The starting design is a 92-residue helical minibinder that rests mainly its first and fourth helices against an SCP2 domain-containing protein. Every structure and binding outcome here is predicted by computer, not measured.

Target: MSDFDPTNFANVGPKEFAQLVKSTPDDKLAEVMSGDLRGKILSEVFNRMPTLFRADRAGSTNAVIHWNITGRADGGTDTYEIVIENGTCTVSETPTRDPKLSLTMGPVEFLKIVSGGGNPVMMFMTGKLKAKGDLGLAANIANLFDIPKA

Starting binder: SKLEKIQKYADKLQDLLAYFQDNPEKLKNDPKLRKKKIKELIEVMKEMLPNLDEERKKDGKEFFNEILKDAVDKVAKDDKEAKKYKKIIESN

The binder's helix 1 covers target Asn119, Val121 and Met122, while helix 4 reaches target Phe124, Met125, Leu135 and Ala139. Each variant mutates the current lead, which at first is this design.

Q: Binder Ala10 nestles against target Val121 and Met122 and makes a backbone hydrogen bond to Asn119. Which word fits the A10Q variant's predicted binding: stronger or weaker?

A: Weaker, by far. No reliable pose emerges, but glutamine probably needs more room than this spot offers.

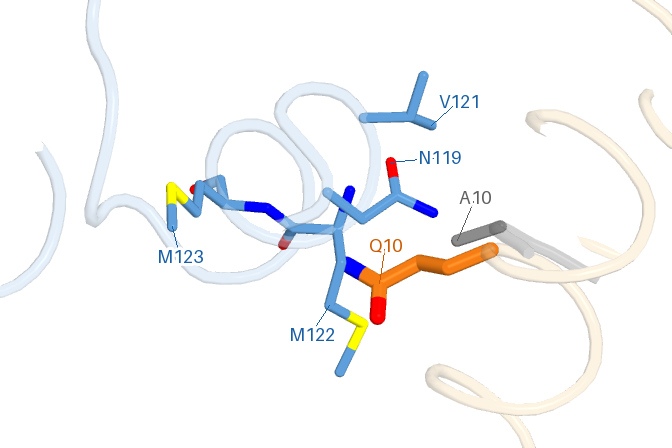
A10Q laid onto the starting pose near target Asn119, Val121 and Met122, with the old side chain gray, the new one orange and target residues blue. Each close-up shows one of several predicted models, with close polar atoms joined by dashes; the text counts only contacts that most of the models share.

Q: Binder Met48 touches target Val121 and Met125, and binder Asp70 grazes target Asn140. True or false: M48H with D70T weakens predicted binding?

A: True, it weakens. The pose is uncertain. Polar histidine may suit that greasy patch poorly, though either mutation could be responsible.

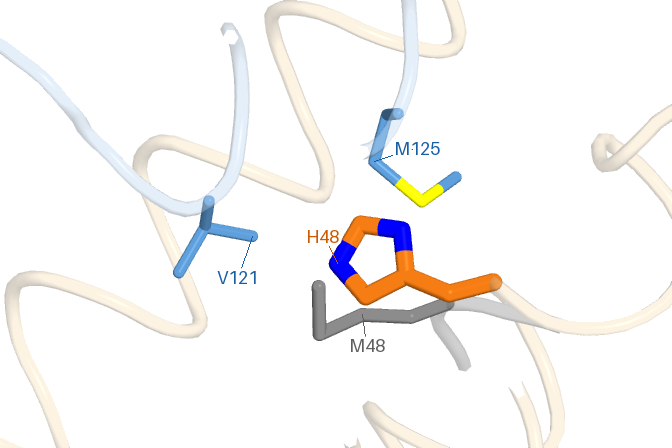
M48H beside target Val121 and Met125.

Q: Binder Gln21 hardly reaches target Asn143. Could you check whether Q21L gives the target a stronger predicted partner?

A: Yes, a far stronger one, which becomes the current lead. Leu21 lies against target Arg57 and Asn140, and neighboring binder Asp22 gains a salt bridge to target Arg54. Leucine plausibly covers the carbon-rich parts of these polar side chains, anchoring this end of helix 1.

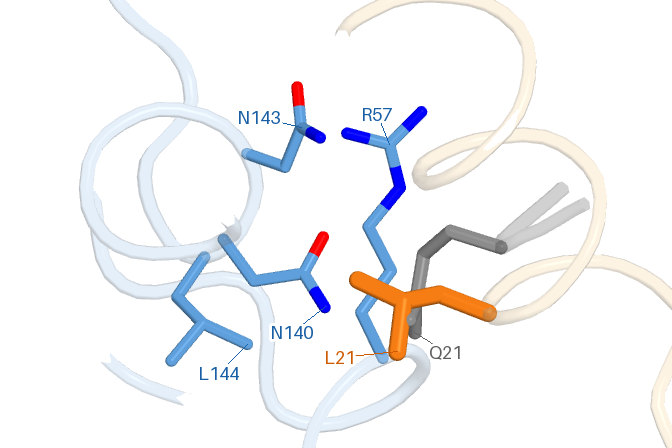
Q21L among target Arg57, Asn140 and Asn143.

Q: Binder Ile6 and Phe64 touch target Met122 and Met125, respectively. Is predicted binding stronger or weaker with I6L and F64L?

A: Stronger, and both mutations join the current lead. Each leucine keeps the same methionine partner, and binder Gln14 gains a hydrogen bond to the backbone of target Ala139. The shapes may fit better, but neither mutation can be credited alone.

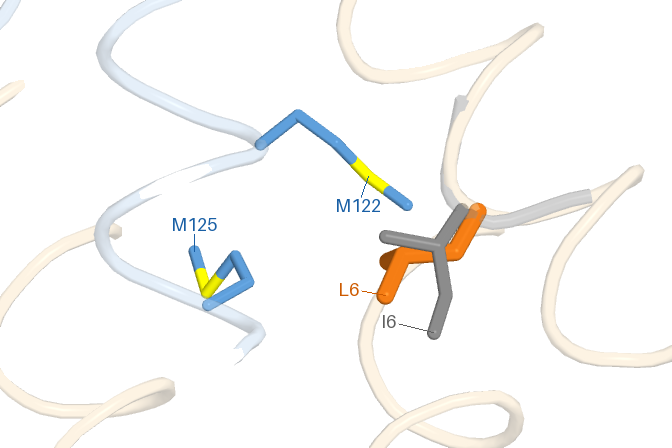
I6L beside target Met122 and Met125.

Q: Binder Gln14 touches target Asn119 and Val121 and hydrogen-bonds with Ala139 and Asn143; binder Leu17 skims target Ala139, Asn140 and Asn143. True or false: Q14F with L17Y makes a weaker predicted binder?

A: True, much weaker. Phe14 meets target Asn119, Pro120, Ala142 and Asn143, and Tyr17 meets target Asn140, but both glutamine hydrogen bonds vanish. Two rings may be too bulky here.

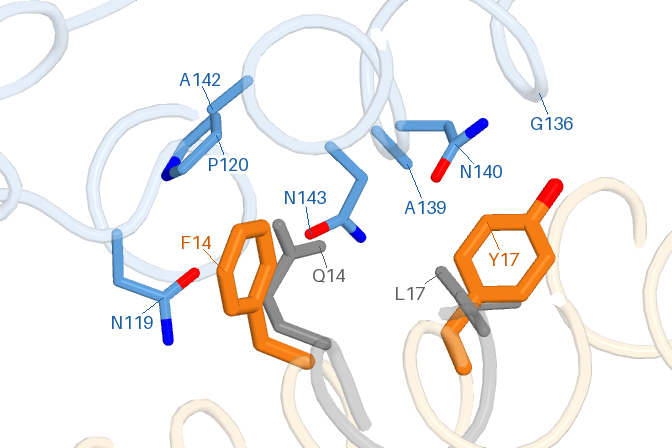
Q14F and L17Y near target Asn119, Pro120, Asn140 and Asn143.

Q: Binder Phe63 sits among target Val121, Phe124, Met125 and Leu135. Does F63V give the target a stronger predicted partner than the current lead?

A: No, an equivalent one, so phenylalanine stays. Valine loses target Val121 but keeps the others, which apparently suffices.

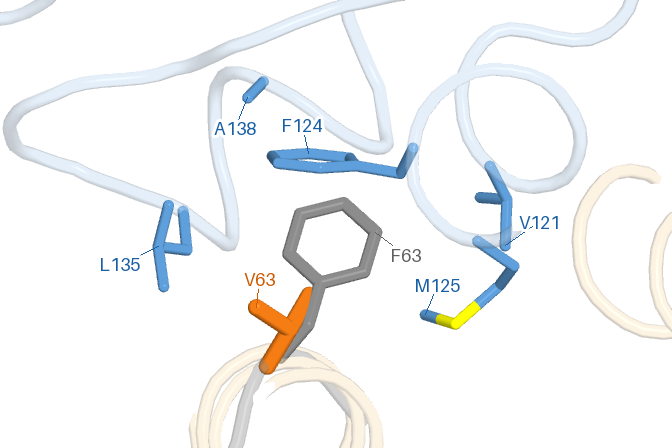
F63V among target Val121, Phe124, Met125 and Leu135.

Q: Binder Leu17 and Ala18 only brush the target around Asn140 and Asn143. Pick the word for predicted binding with L17A and A18E: stronger or weaker?

A: Weaker. Glu18 forms a salt bridge with target Arg57, while Ala17 makes little contact. Losing leucine's bulk may cost more than the charge pair returns, though the two effects are not separated.

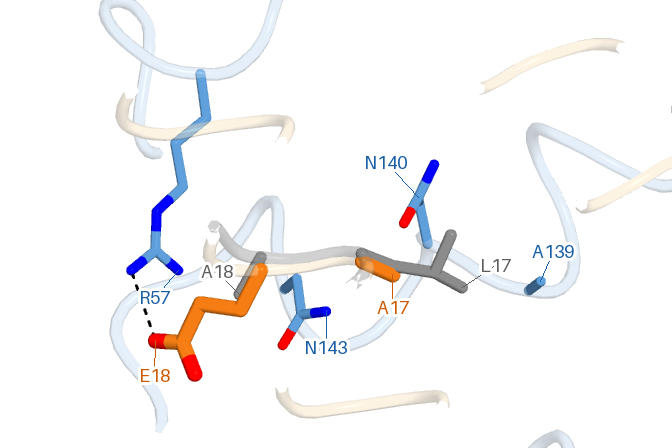
L17A and A18E near target Arg57, Asn140 and Asn143.

Q: Binder Gln7 rests on target Met122, and binder Ile67 on target Ala139. True or false: Q7W with I67Q lowers predicted affinity?

A: True, sharply. Trp7 spreads over target Gly118, Asn119 and Met122, and Gln67 still meets target Ala139, but hydrogen bonds to the target backbone at Met125 and Ala139 disappear. A bulky ring, a polar group in a greasy spot, or both may disturb the fit.

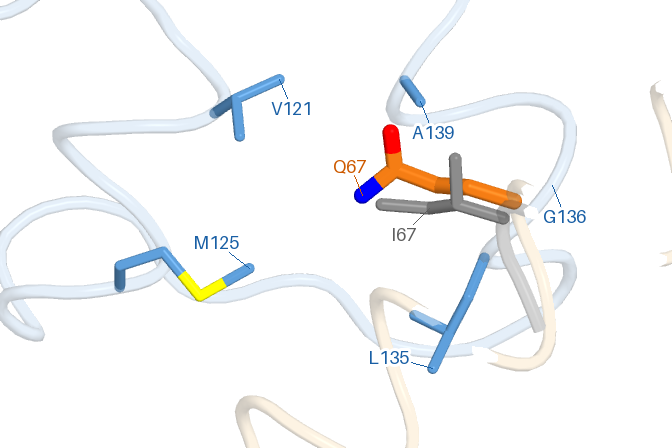
I67Q near target Leu135, Gly136 and Ala139.

Q: Binder Leu3 leans on target Met122. Could you check whether L3I makes a stronger predicted partner?

A: No, a comparable one, and it is not kept. Isoleucine makes the same contact, as expected of so similar a side chain.

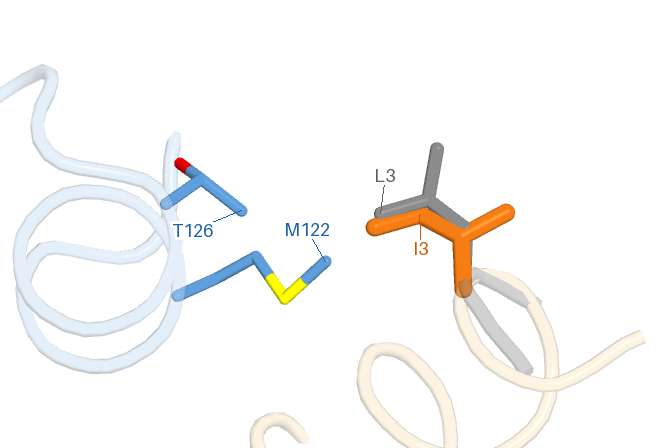
L3I beside target Met122 and Thr126.

Q: Binder Ala18 grazes target Arg57, Asn140 and Asn143, while binder Arg56 hydrogen-bonds to the backbone of target Phe124 and Met125. With A18V and R56M, is predicted binding stronger or weaker?

A: Neither; about equal, so the current lead stands. Val18 touches target Asn143, and Met56 lies against target Phe124 and Met125. New contacts may offset the lost hydrogen bonds.

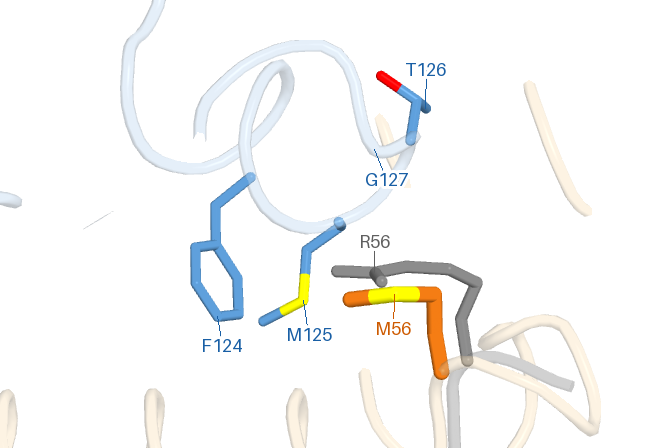
R56M beside target Phe124 and Met125.

Q: Binder Phe63 covers target Val121, Phe124, Met125 and Leu135. True or false: F63M weakens predicted binding?

A: False; it barely shifts, and the mutation is left behind. Like valine, methionine keeps all but target Val121, suggesting that a hydrophobic side chain here needs no ring.

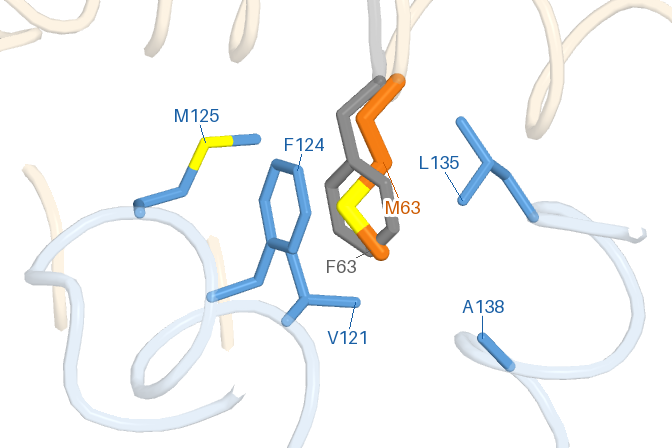
F63M among target Val121, Phe124, Met125 and Leu135.

Q: Binder Leu3 touches target Met122, and binder Gln14 hydrogen-bonds with target Ala139 and Asn143. Does L3I with Q14M give a stronger predicted partner?

A: No, an equivalent one, and neither mutation is kept. Ile3 holds its contact. Met14 touches target Pro120 and Val121 and retains the backbone bond to Asn143, so the lost Ala139 bond seems replaceable.

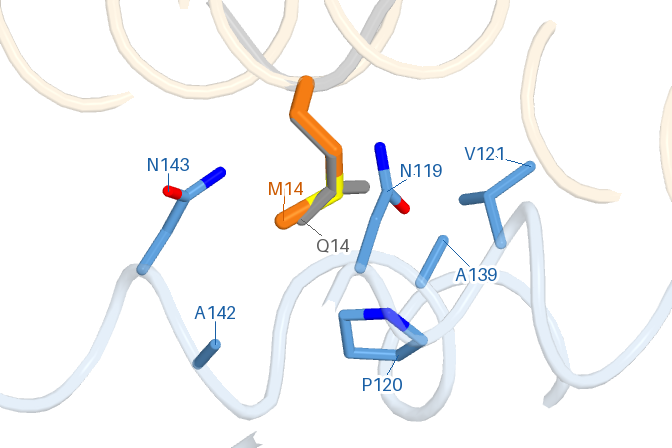
Q14M near target Pro120, Val121, Ala139 and Asn143.

Q: Binder Leu21 lies against target Arg57 and Asn140, and binder Asp22 forms salt bridges with target Arg54 and Arg57. Which describes predicted binding with L21M and D22L: stronger or weaker?

A: Weaker. Met21 keeps leucine's partners and adds target Asn143, while Leu22 merely touches target Arg57. The missing salt bridges are a likely cause, although methionine may contribute.

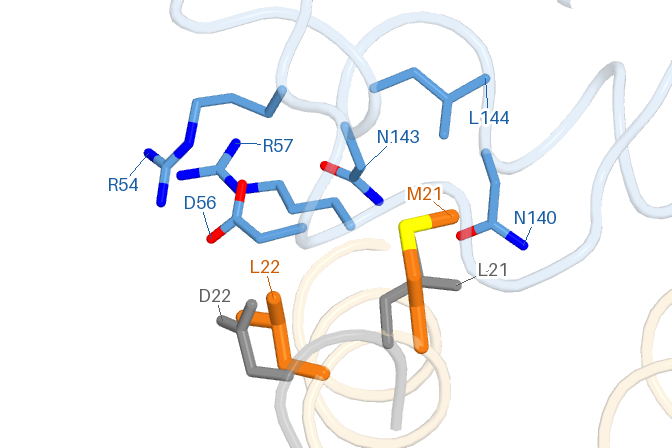
L21M and D22L near target Arg54, Arg57 and Asn140.

Q: Binder Ala18 sits at the fringe of target Arg57, Asn140 and Asn143. True or false: A18K makes a weaker predicted binder?

A: False; little changes, and alanine stays. Lysine touches target Arg57 and Asn143, bringing like charges close. Added contact may balance the repulsion.

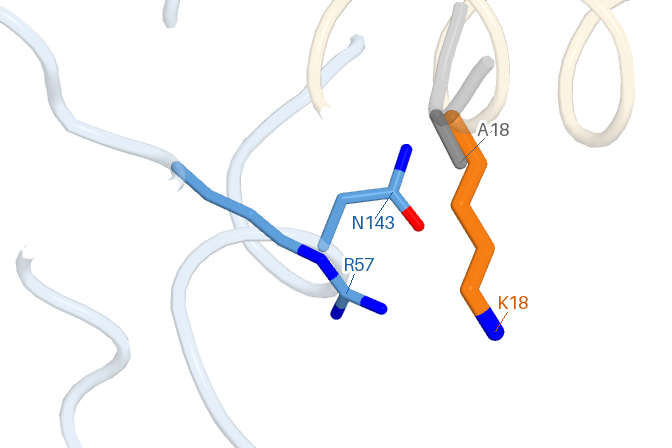
A18K beside target Arg57 and Asn143.

Q: Binder Leu21 covers target Arg57 and Asn140. Could you check whether L21E offers a stronger predicted partner?

A: No, a far weaker one. Glutamate scarcely reaches either residue and forms no salt bridge, and binder Gln14 loses its hydrogen bonds. This position appears to reward nonpolar contact, even beside an arginine.

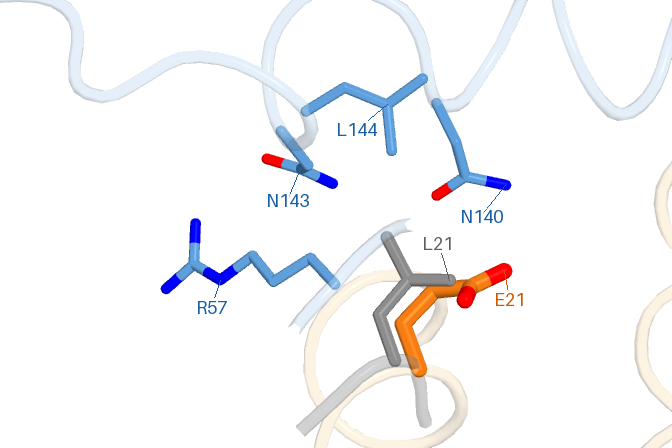
L21E near target Arg57 and Asn140.

Q: Binder Gln14 spans target Asn119, Val121, Ala139 and Asn143, and binder Ile67 touches target Ala139. Is predicted binding with Q14T and I67V stronger or weaker?

A: Stronger, making this the current lead. Thr14 hydrogen-bonds to target Asn119 and keeps the backbone bond to Asn143, while Val67 stays on target Ala139. Binder Leu6, Ala10 and Leu17 gain contacts with target Met125, Val121 and Ala139, respectively. Together, the smaller side chains may let the helices settle closer.

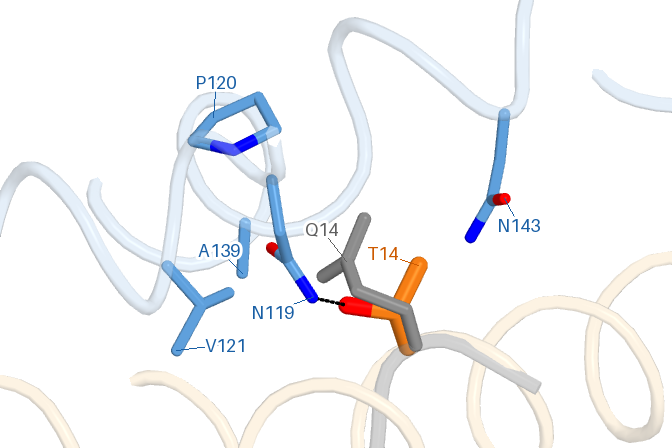
Q14T near target Asn119, Ala139 and Asn143.

Q: Binder Ala10 adjoins target Asn119, Val121 and Met122, and binder Phe63 contacts target Val121, Phe124, Met125, Leu135 and Ala139. True or false: A10I with F63W weakens predicted binding?

A: True, greatly. Trp63 adds a hydrogen bond to the backbone of target Leu135 and Ile10 keeps its neighbors, but binder positions 10 and 11 lose their bonds to target Asn119. Crowding at position 10 would agree with A10Q, though tryptophan may share the blame.

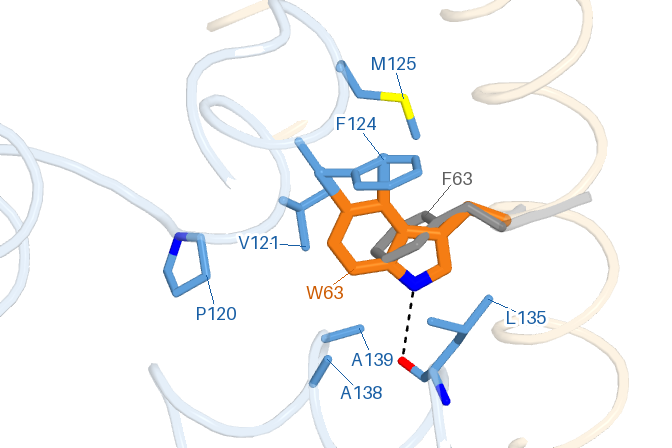
F63W among target Val121, Phe124, Met125 and Leu135.

The best design carries I6L, Q14T, Q21L, F64L and I67V. It has a confidently modeled interface and is predicted to bind far better than the start.

Final binder: SKLEKLQKYADKLTDLLAYFLDNPEKLKNDPKLRKKKIKELIEVMKEMLPNLDEERKKDGKEFLNEVLKDAVDKVAKDDKEAKKYKKIIESN

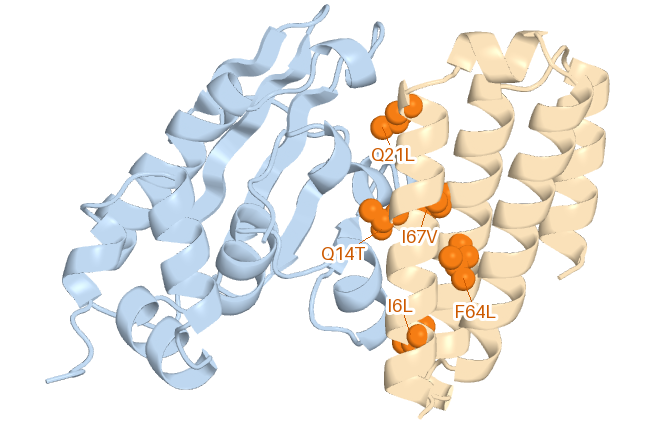
The final complex, with the target pale blue, the binder pale orange and side chains that differ from the start as orange spheres.

The predictions favor hydrophobic cover for target Val121, Met122, Phe124, Met125 and Leu135, with a tiny alanine at binder position 10 and leucines at 6 and 64. Phenylalanine, valine and methionine serve about equally at 63. Threonine at 14, bonding to target Asn119, and valine at 67, against target Ala139, are favored as a pair.

Near target Arg54 and Arg57, they favor leucine at binder position 21, the clearest single gain, with aspartate at 22 supplying the salt bridges. Avoid enlarging position 10 or putting glutamate at 21. On the less certain evidence of paired mutations, be wary of aromatic rings at 7, 14 and 17, polar replacements at 48 and 67, shrinking Leu17 and removing the charge at 22.